The target was a bacterial DUF3795 domain-containing protein.

Target sequence: MKQLIACCGLDCESCDARIATVKNDDELREKTAQKWSAMNNAPEITAATINCMGCRADGVKFAYCSDYCEIRKCVSGKGFNTCGDCDELDSCQIVGAVLQHAPGARENLM

Starting nanobody binder, numbered sequentially along its chain: QVQLVESGGGSVQAGGSLRLSCVASGDTAMISNMGWFRQAPGKEREGVAALNRYTGGTYYADSVKGRFTVSLDNAKNTVYLQMNSLKPEDTALYYCAAQLFIPHITEPREDLVYWGQGTQVTVSA

The two are predicted to dock like this:
């Protein structure tokens, strides 16, 4: 579903934070918080903070995505739906890390 | 690609101070943490200090708490390590590291961590 493709091409349909929020699954919230806090050395990421309805959907977003994500800010500021609407996608250093490390993100933007 | 370049290493007598810098360039938007590791000859690489670029949260190894301070200039993509009260035990090659956070990637991956080439710190008695 294209509405669940994030601004950067990641697929929110499979995102554990979104799944936990939509299903109100506190066990998945806890598991997700444990993984994300460890990966980011960020003990402030707890089960209570794992809330997200999707990058481009209405509703709550994980705090990083709403407050800090430069990709989402760029897309919104240009009035695009996703980075796929941008002529500079192939050389972009804002979204470049996502396209390099996440299989399928580029294809999702097409 | 993220490139990390350390500077500021050198030789100092015990009790002295040094300030290390690390500049990140390239695809830096997804960097969530930057920090410092060190490796002395014949020892394993160990974490020294790290800083979360979004929250300002910090981590320090017990052996450096109270003596070392990590800080970050987000506008310059530069992490610093201020090292005070240096001891001969602090002698090591110091590496800058940057950790990427990409949502949906739920397991640690070595390709999500970038490393600099290191800068030598030598503390003489």

All structures here were computed, so every effect on binding is a prediction, not a measurement.

The first design, T28V/L112G, was expected to hurt binding greatly and was dropped. Binder T28 had only grazed target Q93, while binder L112 had packed against target H101. Glycine leaves no side chain for that packing, a plausible cost, but the variant could not be placed reliably on the target, and neither substitution was tested alone.

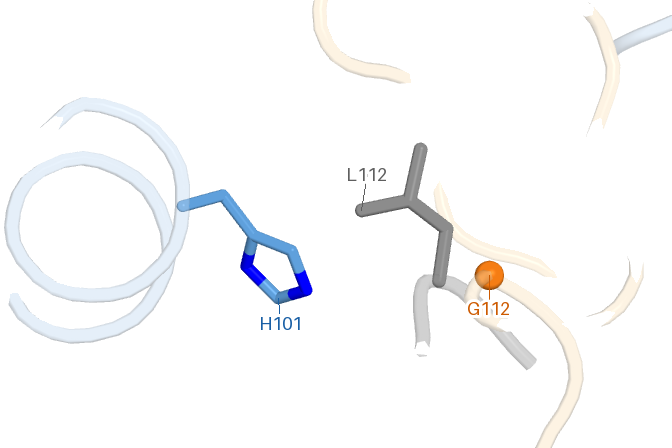
L112G beside target H101, with the old side chain in gray, the new in orange and target residues in blue. Throughout, dashed lines are the polar contacts of just the one model drawn; the text counts only contacts that most of the models share.

With D27Q/Q99I, predicted affinity increased. In the binder's CDR1 loop, Q27 kept the aspartate's contacts with target G96 and A97 and added Q93, perhaps through its longer reach. CDR3 position 99 still only brushed target M39. Elsewhere, binder N52 gained a hydrogen bond to target Y64, and binder F101 settled against target M39. Both substitutions were carried forward.

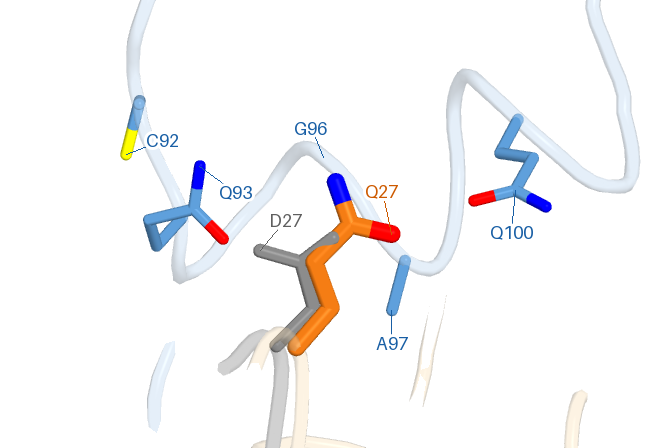
D27Q with target Q93, G96, A97 and Q100.

Y54G/T106S decreased predicted affinity relative to the best design so far and was discarded. In CDR2, Y54 had rested against target Y64 and Y68, whereas glycine scarcely reached Y68. Binder S106 made a new hydrogen bond to target W36, but binder N52 lost its bonds to target N40 and Y64. Removing the aromatic ring may have loosened this part of the loop.

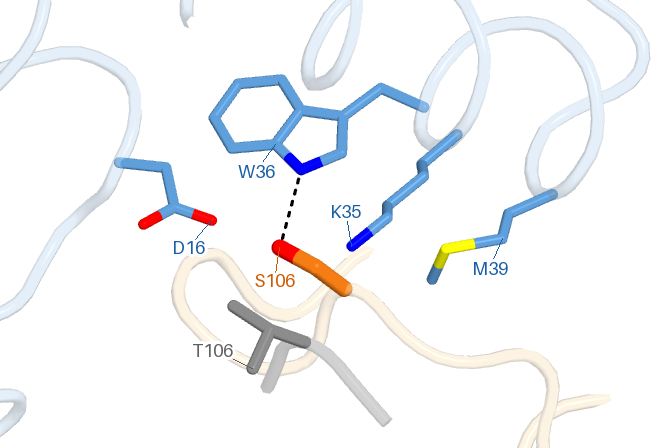
T106S among target D16, K35, W36 and M39.

N33V/H104V was expected to help, and both valines were kept. Binder position 33 traded a hydrogen bond to the backbone of target N40 for packing against that residue. In CDR3, H104 had contacted target L10, D11, C12 and C15, while V104 lay against L10, S14 and C15. Binder P103 also met target C65, and binder T106 hydrogen-bonded to target D16. Compact nonpolar side chains apparently suited one or both sites.

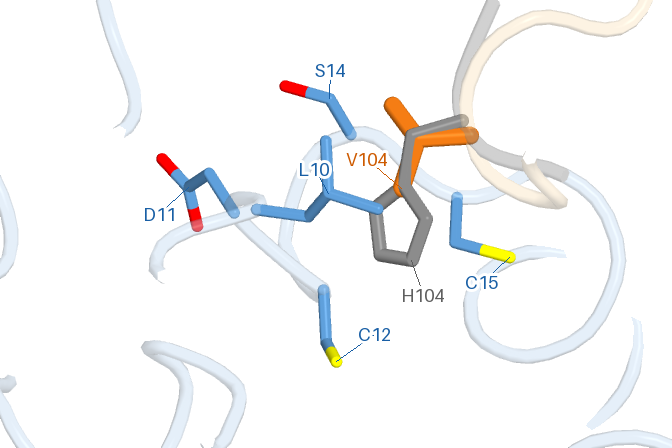
H104V with target L10, D11, C12, S14 and C15.

Predicted affinity increased with Y59R/P108I, which became the best design so far. Binder position 59 only skimmed target N41 with either side chain. In CDR3, P108 had lacked a steady partner, but isoleucine reached target M39, a natural hydrophobic pairing. Binder I102 also shifted from target L10 and H101 onto V98. The M39 contact offered an explanation, although the two substitutions' contributions were not separated.

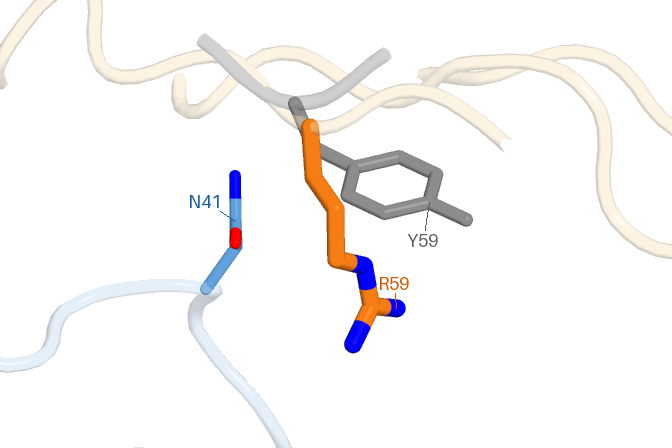
Y59R beside target N41.

T55V/I102V sharply decreased predicted affinity and was not kept. Binder V55 packed against target Y68, which threonine had only brushed, but the shorter V102 lost its close contact with target V98. In CDR1, M30 moved from target V98 to C69 and I71, and binder A29 left target E70. Poorer coverage of the hydrophobic V98 may have outweighed the gains.

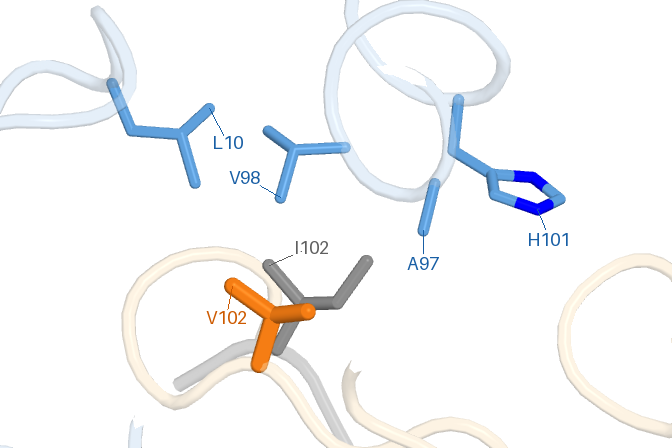
I102V with target L10, A97, V98 and H101.

Y54K/L112S was expected to hurt and was set aside. Binder K54 preserved packing with target Y64 and Y68, adding a hydrogen bond to the Y68 backbone and a salt bridge to E70. Serine, however, gave up the leucine's contact with target H101, and binder R109, D111 and Y114 each lost an interaction with that histidine. The leucine may have held this whole cluster in place.

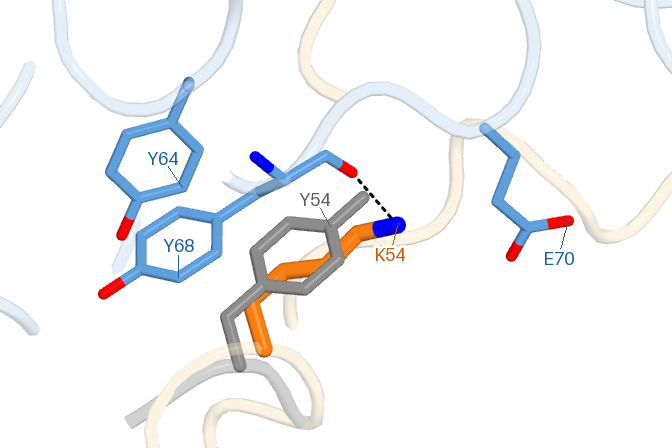
Y54K with target Y64, Y68 and E70.

Predicted affinity decreased with L100W/L112S, so neither was retained. Binder W100 packed against target H101, which L100 had touched only lightly, but S112 again found no steady partner. Binder R109 and D111 lost hydrogen bonds to that histidine, and binder F101 left target F62. Similar losses in two designs sharing L112S pointed toward the serine, without isolating it.

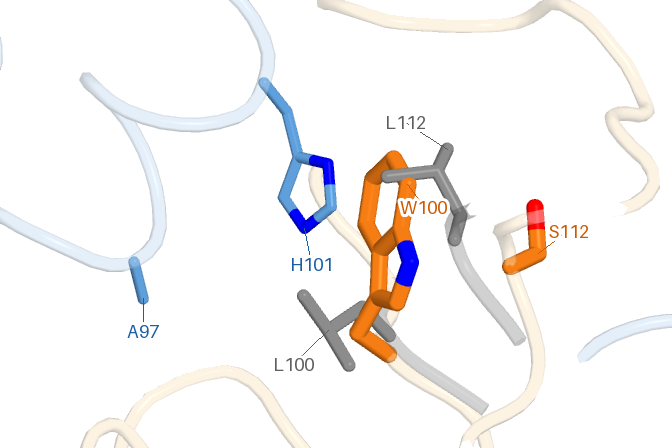
L100W and L112S near target A97 and H101.

For Y54S/F101L, the decrease in predicted affinity was large, and the pair was dropped. Binder F101 had nestled among target W36, M39, N40, F62 and Y64, while binder Y54 had covered target Y64 and Y68. Two smaller side chains probably could not fill this aromatic-rich surface, though no reliable bound arrangement emerged to show their contacts.

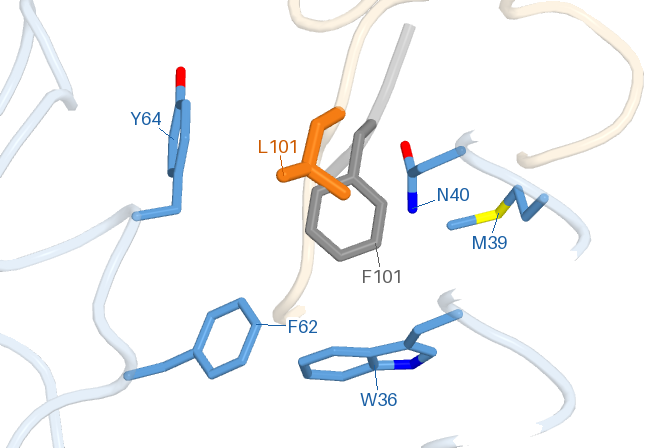
F101L among target W36, M39, N40, F62 and Y64.

M30F/Y54I was expected to hurt severely and went no further. Its placement was too uncertain to assign new contacts. Binder M30 had lain against target V98, where a rigid ring might fit less easily than flexible methionine. Alternatively, branched isoleucine might have been a poor replacement for tyrosine against target Y64 and Y68.

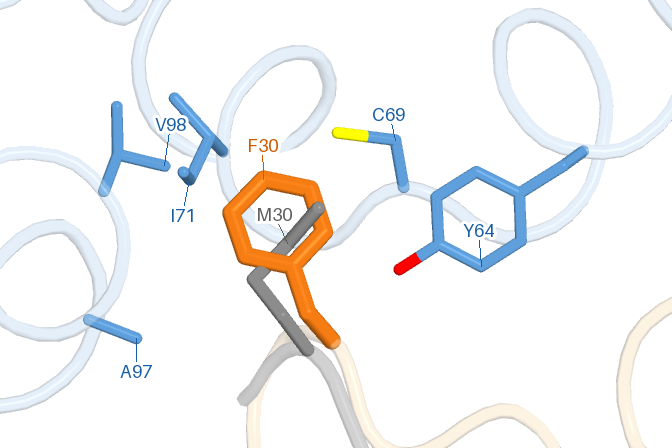
M30F with target Y64, C69, I71, A97 and V98.

P103F/I105P brought a steep decrease in predicted affinity, leaving the best design so far unchanged. Binder F103 kept the proline's contact with target W36 and added F62 and Y64, but binder F101 lost target W36 and M39, suggesting that the two rings competed for space. Binder position 105 made only glancing contacts before and after. Relocating a proline could also have reshaped CDR3.

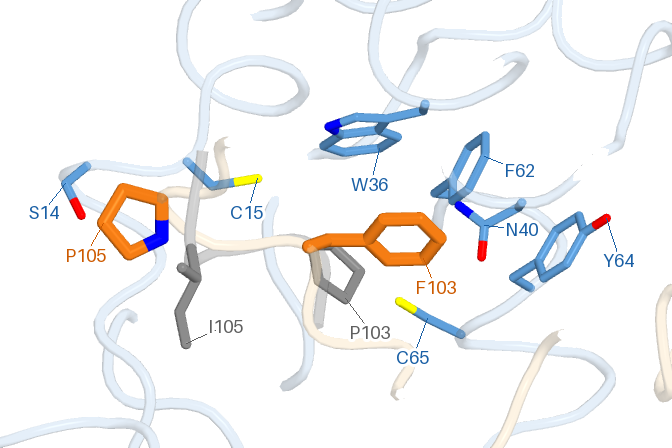
P103F and I105P with target S14, W36, F62 and Y64.

T55L/E107D was expected to hurt greatly and was rejected. Both new side chains gained contacts: L55 packed against target E44 and Y68, and D107 formed a salt bridge with target K35. Yet binder N52 lost its hydrogen bond to target Y64, and binder D111 lost packing and a hydrogen bond at target H101. Those established interactions may have been worth more than the additions.

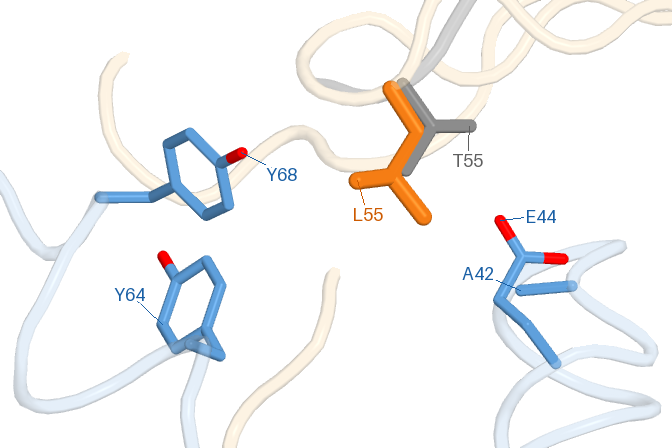
T55L with target A42, E44, Y64 and Y68.

Predicted affinity decreased strongly with S32D/R59L, which was also discarded. Binder S32 had hydrogen-bonded to target N40, whereas aspartate merely pressed against it, possibly leaving a charge poorly satisfied. Binder L59 made closer contact with target N41 than arginine had. Elsewhere, binder N52 lost its bond to target Y64, and binder I102 slid from target V98 back to L10 and H101.

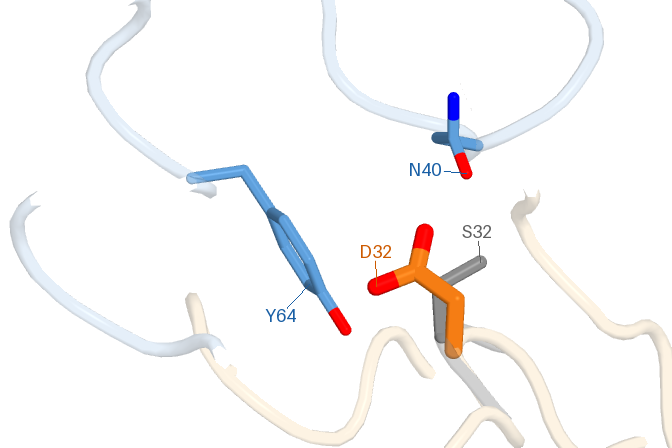
S32D beside target N40 and Y64.

V33S/R59Y was expected to hurt substantially and was not adopted. Serine gave up the valine's packing against target N40, while the restored tyrosine, like arginine, only grazed target N41. Binder I102 again left target V98 for L10 and H101. That shift accompanied both replacements of R59, so the arginine may have mattered indirectly, alongside the packing at position 33.

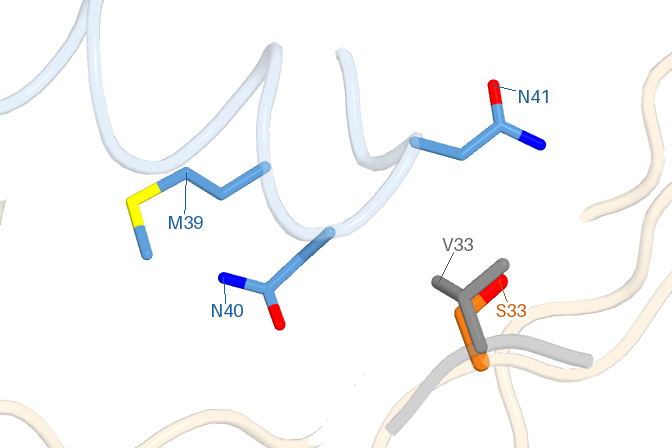
V33S with target M39, N40 and N41.

A50M/I102L left predicted affinity essentially unchanged, and the best design so far stood. Binder position 50 remained at the fringe of target N41. Binder L102 touched target V98 more lightly than isoleucine had, while binder M30 gained target I71 and binder V104 gained target D11. These changes may have balanced out, suggesting that close packing from position 102 was not indispensable.

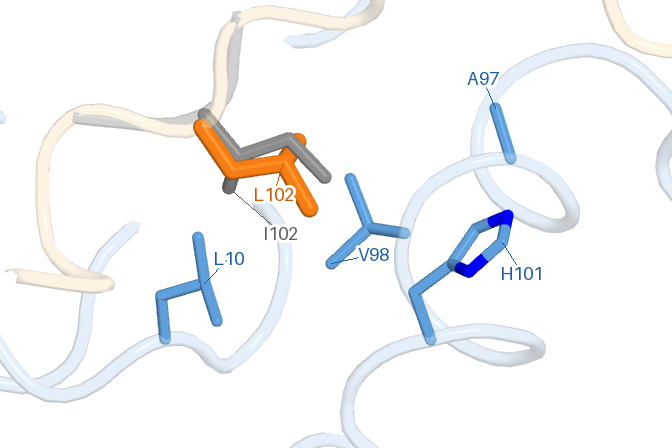
I102L with target L10, A97, V98 and H101.

With G26D/L100N, predicted affinity decreased, and neither was kept. Binder position 26 stayed in faint contact with target Q93, although binder Q27 gained hydrogen bonds to target Q93 and Q100. Binder N100 formed a hydrogen bond to target H101 as binder D111 lost one, perhaps through competition, and binder I102 left target V98.

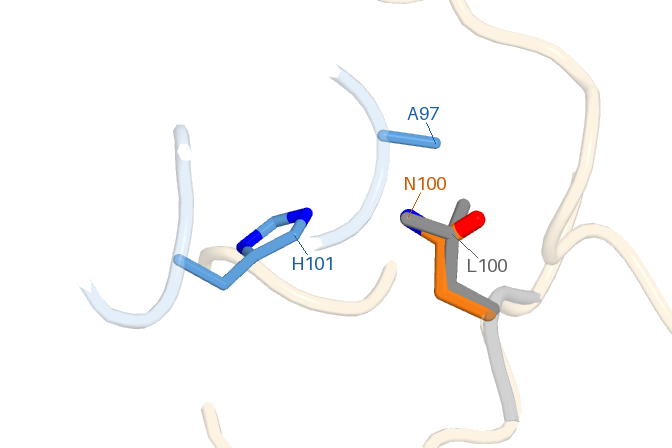
L100N near target A97 and H101.

The best design overall was the fifth, which combined D27Q/N33V/Y59R/Q99I/H104V/P108I. Its predicted affinity was far higher than the starting nanobody's, and its interface was modelled with confidence.

Final sequence: QVQLVESGGGSVQAGGSLRLSCVASGQTAMISVMGWFRQAPGKEREGVAALNRYTGGTRYADSVKGRFTVSLDNAKNTVYLQMNSLKPEDTALYYCAAILFIPVITEIREDLVYWGQGTQVTVSA

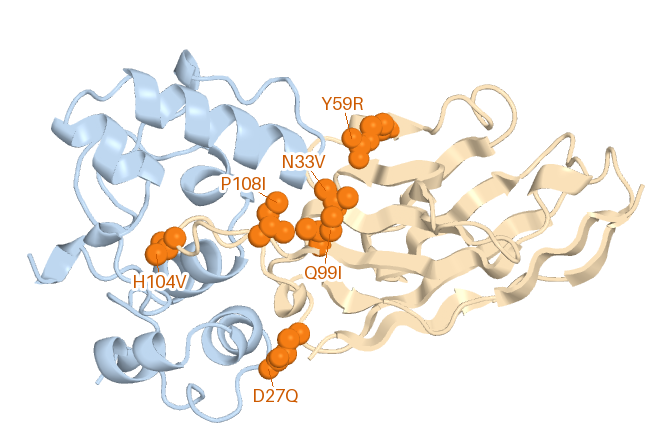
The final complex, with the target in pale blue, the binder in pale orange and side chains that differ from the start as orange spheres.

Taken together, the predictions favored a binder that covered the target's aromatic and hydrophobic patches while preserving nearby hydrogen bonds. Aromatic binder F101 lay against target W36, M39, F62 and Y64, flanked by binder P103 and Y54. Around target N40, the favored binder residues were small hydrogen-bonding S32 and N52 and nonpolar V33. Hydrophobic binder side chains met target V98 (M30 and I102), L10 (V104) and M39 (I108). Neutral binder Q27 lay along target Q93, G96 and A97, and positive binder R53 paired with target E70. Target H101 was held by packing from binder L112 and hydrogen bonds from binder R109, D111 and Y114.

Because substitutions came in pairs, the cautions for single positions remained inferences. The predictions disfavored designs that shrank binder Y54, F101 or L112, shortened I102 to valine, put a ring at 30 or 103, or introduced a charge at 32. Designs that replaced T55, R59 or L100 in the improved binder also fared worse. Above all, new contacts did not raise predicted affinity when they came at the expense of the binder's N52 hydrogen bonds or its hydrogen-bond network around target H101.